# Reshaping a minibinder against ferrous iron transport protein A

The surface this binder covers combines an exposed strand, a neighboring helix and nearby loops, with hydrophobic side chains bordered by charged ones. It belongs to ferrous iron transport protein A from the Terrabacteria group, and the binder is an 87-residue miniprotein.

Target sequence: MENHTLSETKPGQRYIVKEIKDEARLVNRLSSMGLLCGSTIDVCQNNRKQPVLIFTRDTLIAIGREESKKIMVGGFENE

Starting binder: SNYEVRKDGKVIYTEKELNELLIETALESYEEIKEEYPEYVKEEGGLDNFLAAVREVEDENGKSYLEIRVDFGPYTDIEIYRLIELN

Predicted starting complex, target first:
């Protein structure tokens, strides 16, 4: 399964977070908002020059465009 | 619709409205930080590096709120926290 950055995702699609490239700081910041490696996310909006909007665990999260390039996501194994 | 905030079976915030609320809150907070702490903003990428989240929370008395958190970047510990009453 090919991985993408969150910035390259399509609205209406569901992904699994595979890797967070700036692990020390970004991992902690995302964790505080409920997003971890292994999380299932629904991409709600992904318009160029705007934050990426995702939904996970009853929380709506807006992620800045540069931070979204540091988050690797992929598809489910068996959906 | 995808997700919504409801009270008594009625939609109070649609997904679109929640997204607008998040972005508006982040923009307002960014302008406040720009004016109060301009040295921090010079080193941040503005909204390109921000994170913001909204979720529904409930207090001890069963009163519901939207909890909004905004975090402006990797190099500062500036976080804005807002509660918006739902009833």
């Amino acid at each position: 399964m090919e991985n993408h950055t969150l910035s390259e995702t399509k609205p209406g699609q569901r992904y699994i977070v595979k890797e967070i490239k700036d692990e020390a700081r970004l991992v902690n910041r995302l964790s505080s908002m409920g997003l971890l490696c292994g999380s299932t996310i629904d991409v709600c909006q992904n318009n160029r020059k705007q934050p990426v909007l995702i939904f996970t665990r009853d929380t709506l999260i807006a992620i800045g465009r540069e931070e979204s390039k540091k988050i690797m996501v992929g598809g489910f194994e068996n959906e | 619709s995808n997700y919504e905030v409801r009270k008594d079976g009625k939609v109070i915030y649609t997904e679109k409205e929640l997204n607008e609320l998040l972005i508006e809150t982040a923009l307002e907070s960014y302008e406040e930080i720009k004016e109060e702490y301009p040295e921090y903003v010079k080193e941040e990428g503005g909204l390109d590096n921000f994170l913001a989240a909204v979720r529904e929370v409930e207090d001890e008395n069963g009163k519901s709120y939207l909890e909004i958190r905004v975090d402006f970047g990797p190099y500062t510990d500036i976080e804005i926290y807002r509660l918006i009453e739902l009833n």

All structures and binding changes here are a model's predictions, with nothing measured. Each design is built on the current lead, the best so far, and compared with it. Residues belong to the binder unless marked as the target's.

## Isoleucine in place of Leu22, serine in place of Leu47

What follows from changing a helix leucine and a loop leucine?

Result: The predicted effect is negative. Ile22 keeps target Leu60 and Ala62 and adds Leu53 and Ile61, while Ser47 gives up a faint contact. Hydrogen bonds to target Gln45 and Arg29 disappear elsewhere, perhaps outweighing the added packing.

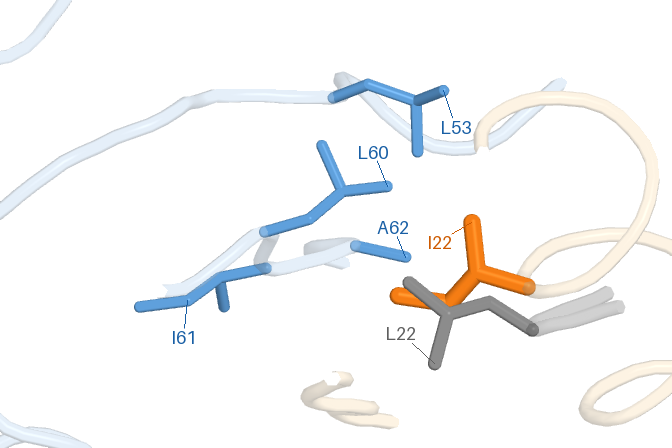
Isoleucine in place of Leu22 near target Leu53, Leu60, Ile61 and Ala62, with the old side chain gray, the new orange and the target blue. The close-ups each come from a single predicted structure, whose polar contacts are dashed; a bond that most other predictions lack is treated as absent in the text.

## Proline in place of both Glu15 and Val54

How do prolines fare in a helix and a strand?

Result: The pair is computed to be strongly unfavorable. Pro54 still touches target Leu60 but loses the backbone hydrogen bond, as expected without an amide hydrogen. Pro15 loses a slight contact with target Cys44 and may strain its helix.

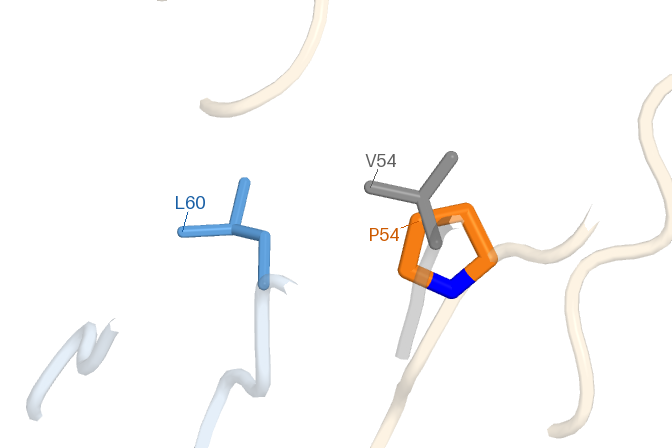
Proline in place of Val54, beside target Leu60.

## Aspartate in place of both Leu51 and Val54

Can the binder's third strand carry two acids?

Result: This design badly underperforms in silico. Asp51 forms a salt bridge with target Arg29, but sits against hydrophobic Leu30, Met33 and Ile63 and near the like charge of Glu67, probably a costly setting. Asp54 keeps its backbone bond to target Leu60 but loses the packing.

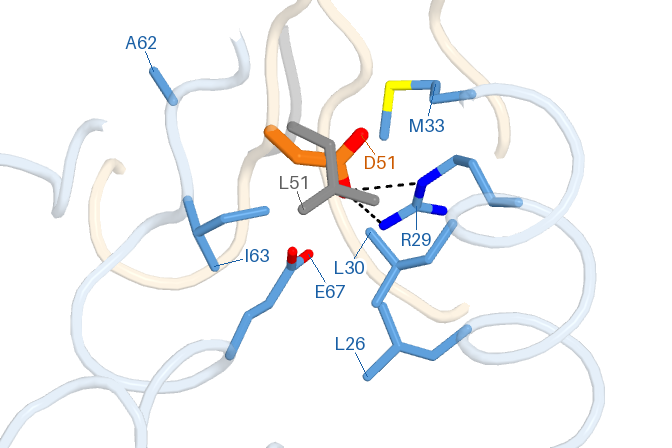
Aspartate in place of Leu51, among target Arg29, Leu30, Met33, Ile63 and Glu67.

## Isoleucine in place of Leu18, aspartate in place of Ile23

How does the first helix take these mutations?

Result: They are predicted to be strongly deleterious. Ile18 makes firmer contact with target Leu60, but Asp23 abandons target Pro51, whose nonpolar ring likely suits an acid poorly.

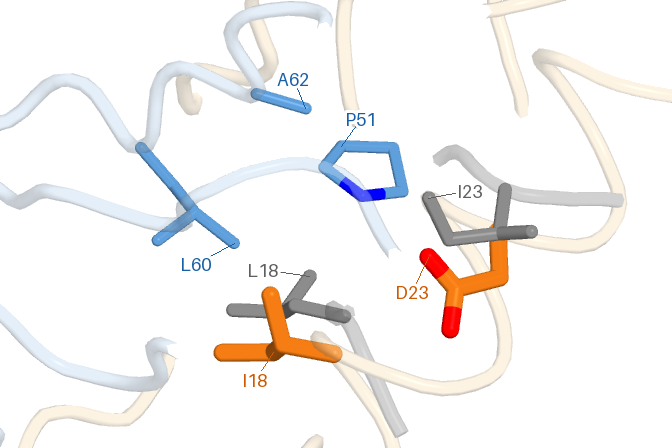
Isoleucine in place of Leu18 and aspartate in place of Ile23, with target Pro51, Leu60 and Ala62.

## Arginine in place of Glu15, isoleucine in place of Leu51

What comes of a charge reversal and a leucine isomer?

Result: The pair is predicted to be neutral and is not kept. Ile51 retains target Arg29, Leu30 and Met33 but releases Ile63 and Glu67, while Arg15 settles against target Cys44. Staying hydrophobic at 51 may preserve the essential contacts.

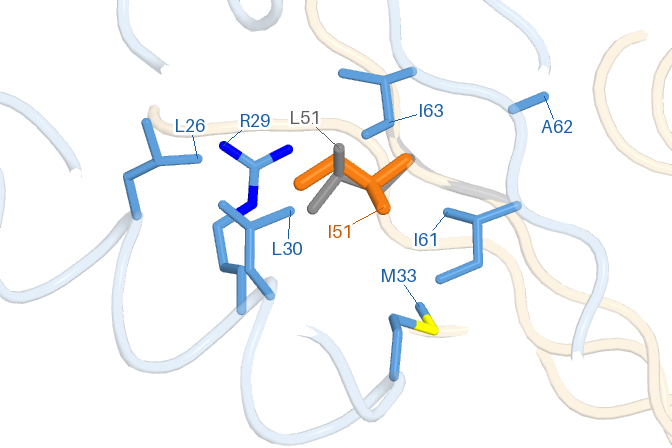
Isoleucine in place of Leu51, near target Arg29, Leu30, Met33 and Ile63.

## Glutamine in place of Leu22, lysine in place of Asp77

What do a polar helix residue and a positive loop residue bring?

Result: This design outperforms in silico and becomes the current lead. Gln22 only grazes target Leu60 and Ala62, where leucine packed, and Lys77 just reaches target Arg25. Asp71 gains a backbone hydrogen bond to target Arg29, but other contacts vanish, leaving no clear explanation.

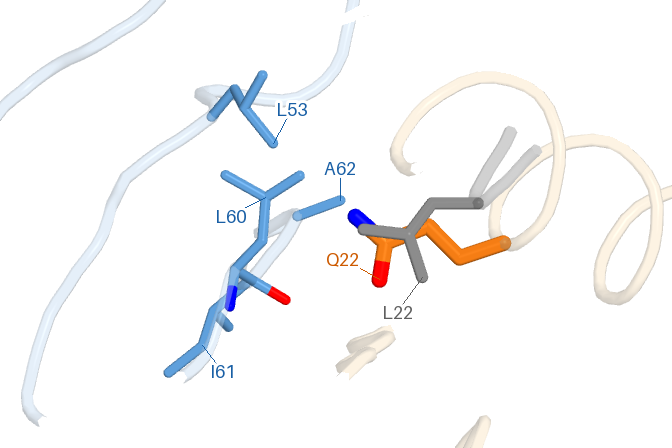
Glutamine in place of Leu22, near target Leu53, Leu60, Ile61 and Ala62.

## Serine in place of Ala53, isoleucine in place of Asp71

Can two strand positions exchange polar and nonpolar character?

Result: The predicted effect is strongly negative. Ser53 still meets target Met33. Ile71 lies against target Arg29 and Met33, but the salt bridge and hydrogen bond to Arg29 are gone, plausibly the main cost.

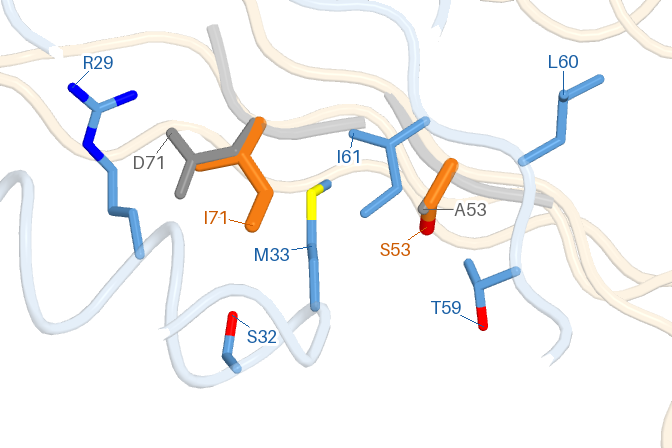
Isoleucine in place of Asp71 and serine in place of Ala53, near target Arg29, Ser32 and Met33.

## Serine in place of Asn19, isoleucine in place of Asp48

What about a smaller helix residue and a hydrophobic loop residue?

Result: The pair is computed to be favorable, giving a new current lead. The binder shifts: position 19 moves from target Leu53 to Phe55, and Ile48 drops the backbone bonds to target Arg65 and Glu66. Gln22 now packs against target Phe55 and Leu60 and hydrogen-bonds to Asp58's backbone, which may explain the gain.

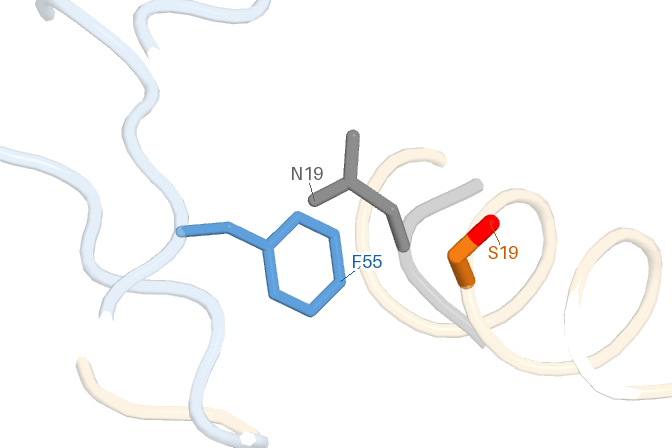
Serine in place of Asn19 beside target Phe55, with the old binder overlaid on the new pose.

## Glutamine in place of Arg55, proline in place of Arg69

What happens when two strand arginines go?

Result: The mutations are predicted to be severely deleterious, and the model cannot place the binder reliably. Arg55 lay against target Thr59, and Arg69 hydrogen-bonded to target Ser32. Proline cannot replicate those bonds and may disrupt its strand.

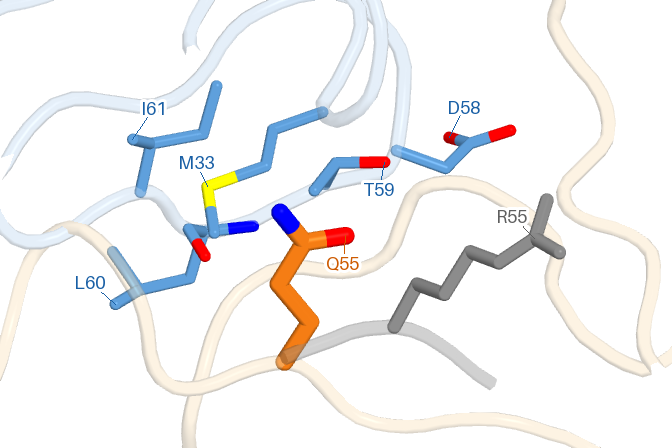
Glutamine in place of Arg55, overlaid on the earlier pose near target Asp58, Thr59 and Leu60.

## Serine in place of Ala53, isoleucine in place of Asp71, revisited

How does this pair behave in the current lead?

Result: Again it is computed to be strongly unfavorable. The binder moves, and neither position holds a steady contact. Losing the packing on target Met33 and the salt bridge to target Arg29 may unseat this side.

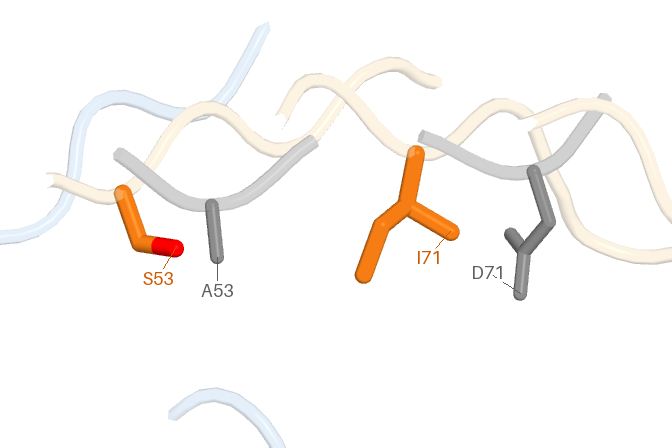
Serine in place of Ala53 and isoleucine in place of Asp71, with the old binder overlaid on the new pose and no target residue near enough to draw.

## Asparagine in place of Ser19, arginine in place of Tyr75

What if asparagine returns alongside a new loop charge?

Result: The design underperforms by a wide margin in silico. Asn19 still touches target Phe55, and Arg75 loses tyrosine's faint contact with target Arg25, possibly through repulsion. The pose changes, and Gln22 releases target Asp58 and Leu60.

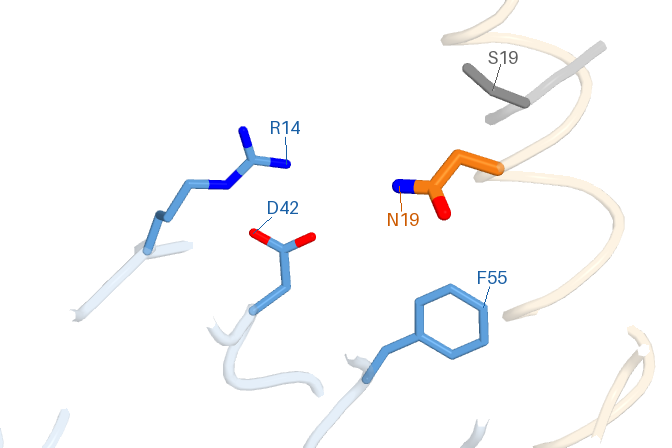
Asparagine in place of Ser19 near target Arg14, Asp42 and Phe55, with the old binder overlaid on the new pose.

## Histidine in place of Gln22, phenylalanine in place of Tyr30

How do these two rings suit the helix?

Result: The predicted effect is sharply negative. His22 loses glutamine's contacts with target Phe55, Asp58 and Leu60, perhaps because a rigid ring cannot follow the same path. Phe30 moves from target Pro51 to Ala62.

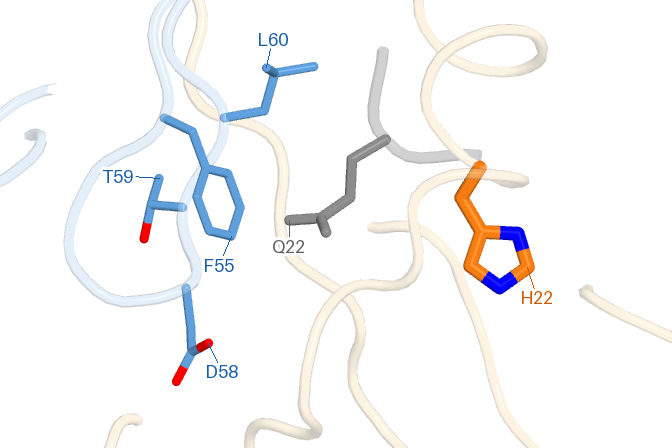
Histidine in place of Gln22, near target Phe55, Asp58 and Leu60.

## Leucine in place of Ile23, lysine in place of Leu27

Can the helix face take an isomer and a charge?

Result: The pair is predicted to be strongly deleterious, with no dependable placement. Ile23 covered target Cys44, Phe55 and Leu60, and Leu27 covered target Leu53. Lysine probably suits this hydrophobic patch poorly.

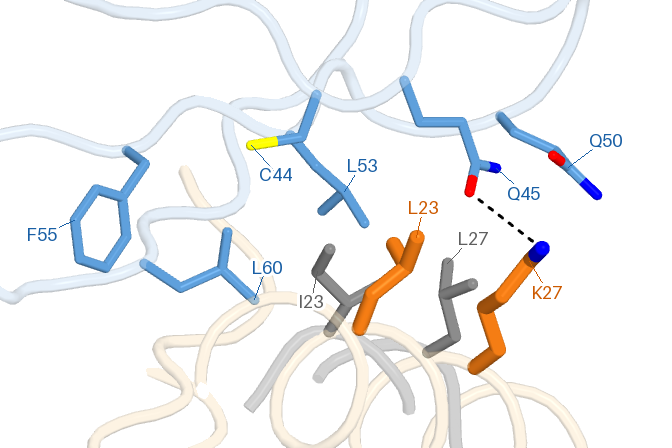
Leucine in place of Ile23 and lysine in place of Leu27, with target Cys44, Leu53, Phe55 and Leu60.

## Isoleucine in place of Val54, serine in place of Thr76

What does adding one carbon and removing another do?

Result: The predicted effect is neutral, so the current lead stays. Ile54 keeps its backbone bond to target Leu60 and adds packing, while Ser76 adds a hydrogen bond to target Arg29. Extra contacts need not improve a prediction.

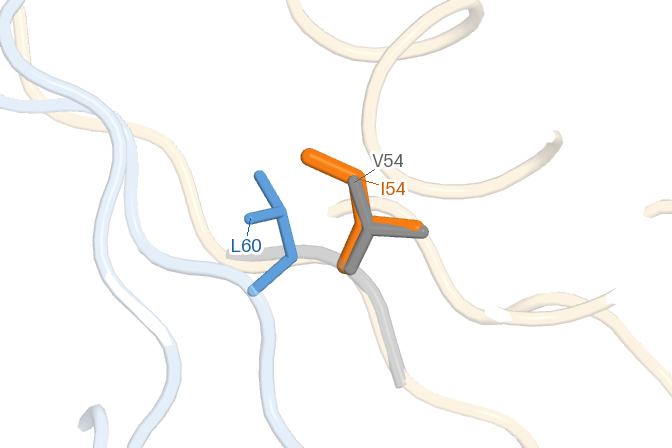
Isoleucine in place of Val54, beside target Leu60.

## Leucine in place of Ile23, valine in place of Leu27

What if both helix positions change but remain hydrophobic?

Result: This is computed to be highly unfavorable. The binder shifts, Leu23 trades target Cys44, Phe55 and Leu60 for Pro51, and the shorter Val27 leaves target Leu53. Shape appears to matter as well as hydrophobicity.

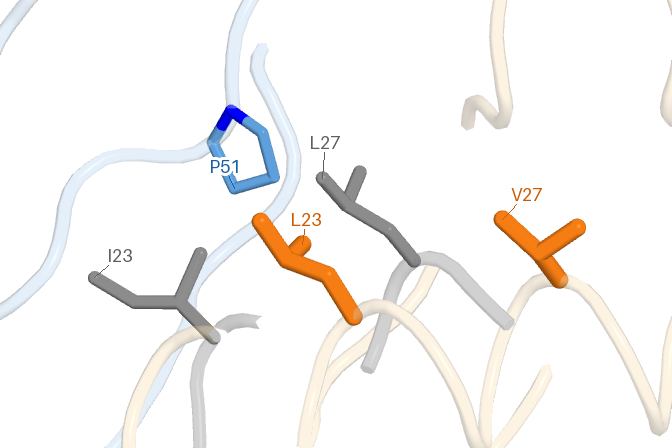
Leucine in place of Ile23 and valine in place of Leu27 with target Pro51, the old binder overlaid on the new pose.

## Glutamine in place of Phe50, alanine in place of Val54

How does the binder respond to a polar loop residue and a smaller strand residue?

Result: It underperforms greatly in silico, and its position becomes uncertain. Phe50 rested on target Pro51 and Ala62, and positions 50 and 54 made backbone bonds to target Gly64 and Leu60. Losing the ring and a strand-favoring valine may undermine that pairing.

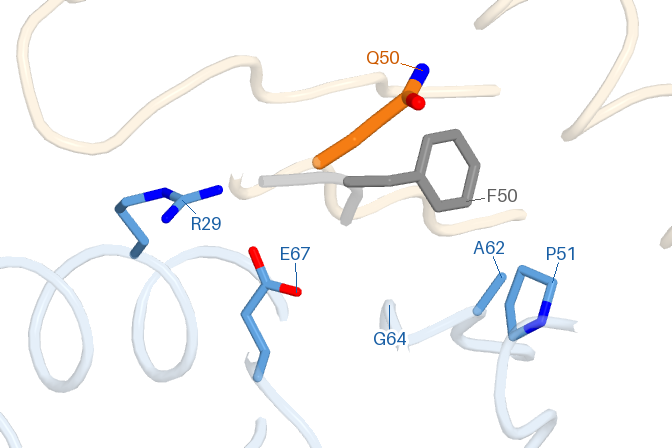
Glutamine in place of Phe50, near target Pro51, Ala62 and Gly64.

## Threonine in place of Leu27, valine in place of Phe50

What do smaller, branched side chains do here?

Result: The predicted effect is strongly negative. In a shifted pose, Thr27 leaves target Leu53, and Val50 leaves target Pro51 and Ala62, its backbone bonding to Leu60 instead of Gly64. The larger residues may hold the alignment.

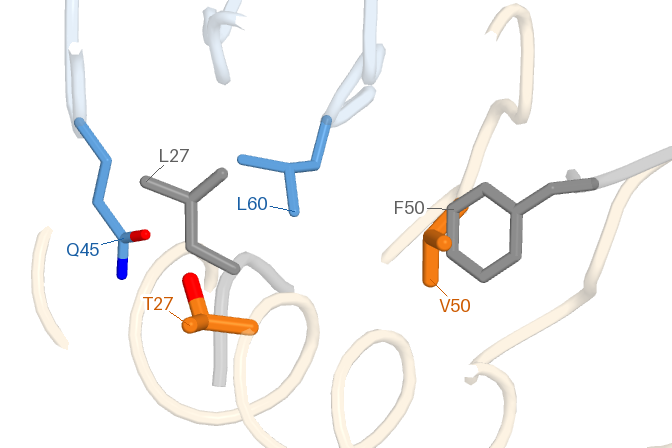
Valine in place of Phe50 and threonine in place of Leu27 near target Gln45 and Leu60, with the old binder overlaid on the new pose.

## The overall best design

The best design carries Ser19, Gln22, Ile48 and Lys77. It far outperforms the start in silico, with a confidently predicted interface.

Final binder: SNYEVRKDGKVIYTEKELSELQIETALESYEEIKEEYPEYVKEEGGLINFLAAVREVEDENGKSYLEIRVDFGPYTKIEIYRLIELN

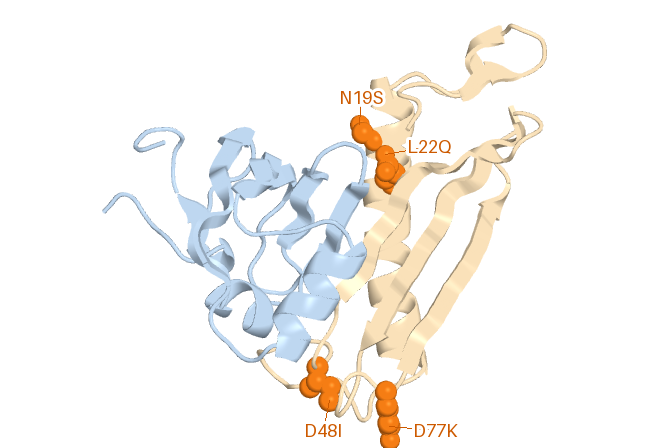
The final complex, with the target pale blue, the binder pale orange and mutated side chains as orange spheres.

## What this target wants

Because mutations came in pairs, single-position preferences are inferences. The predictions favor backbone pairing from binder positions 50, 52 and 54 to target Gly64, Ala62 and Leu60. Around it, they favor phenylalanine at 50, leucine or isoleucine at 51, alanine at 53, and valine or isoleucine at 54.

On the binder's helix, they favor Ile23 and Leu27 over the hydrophobic patch, with Ser19 and Gln22 beside target Phe55. Toward the target's helix, they favor Asp71 opposite its Arg29 and Arg69 opposite its Ser32.

They disfavor prolines in the contacting strands, charges against hydrophobic surfaces, and smaller side chains at 27 and 50.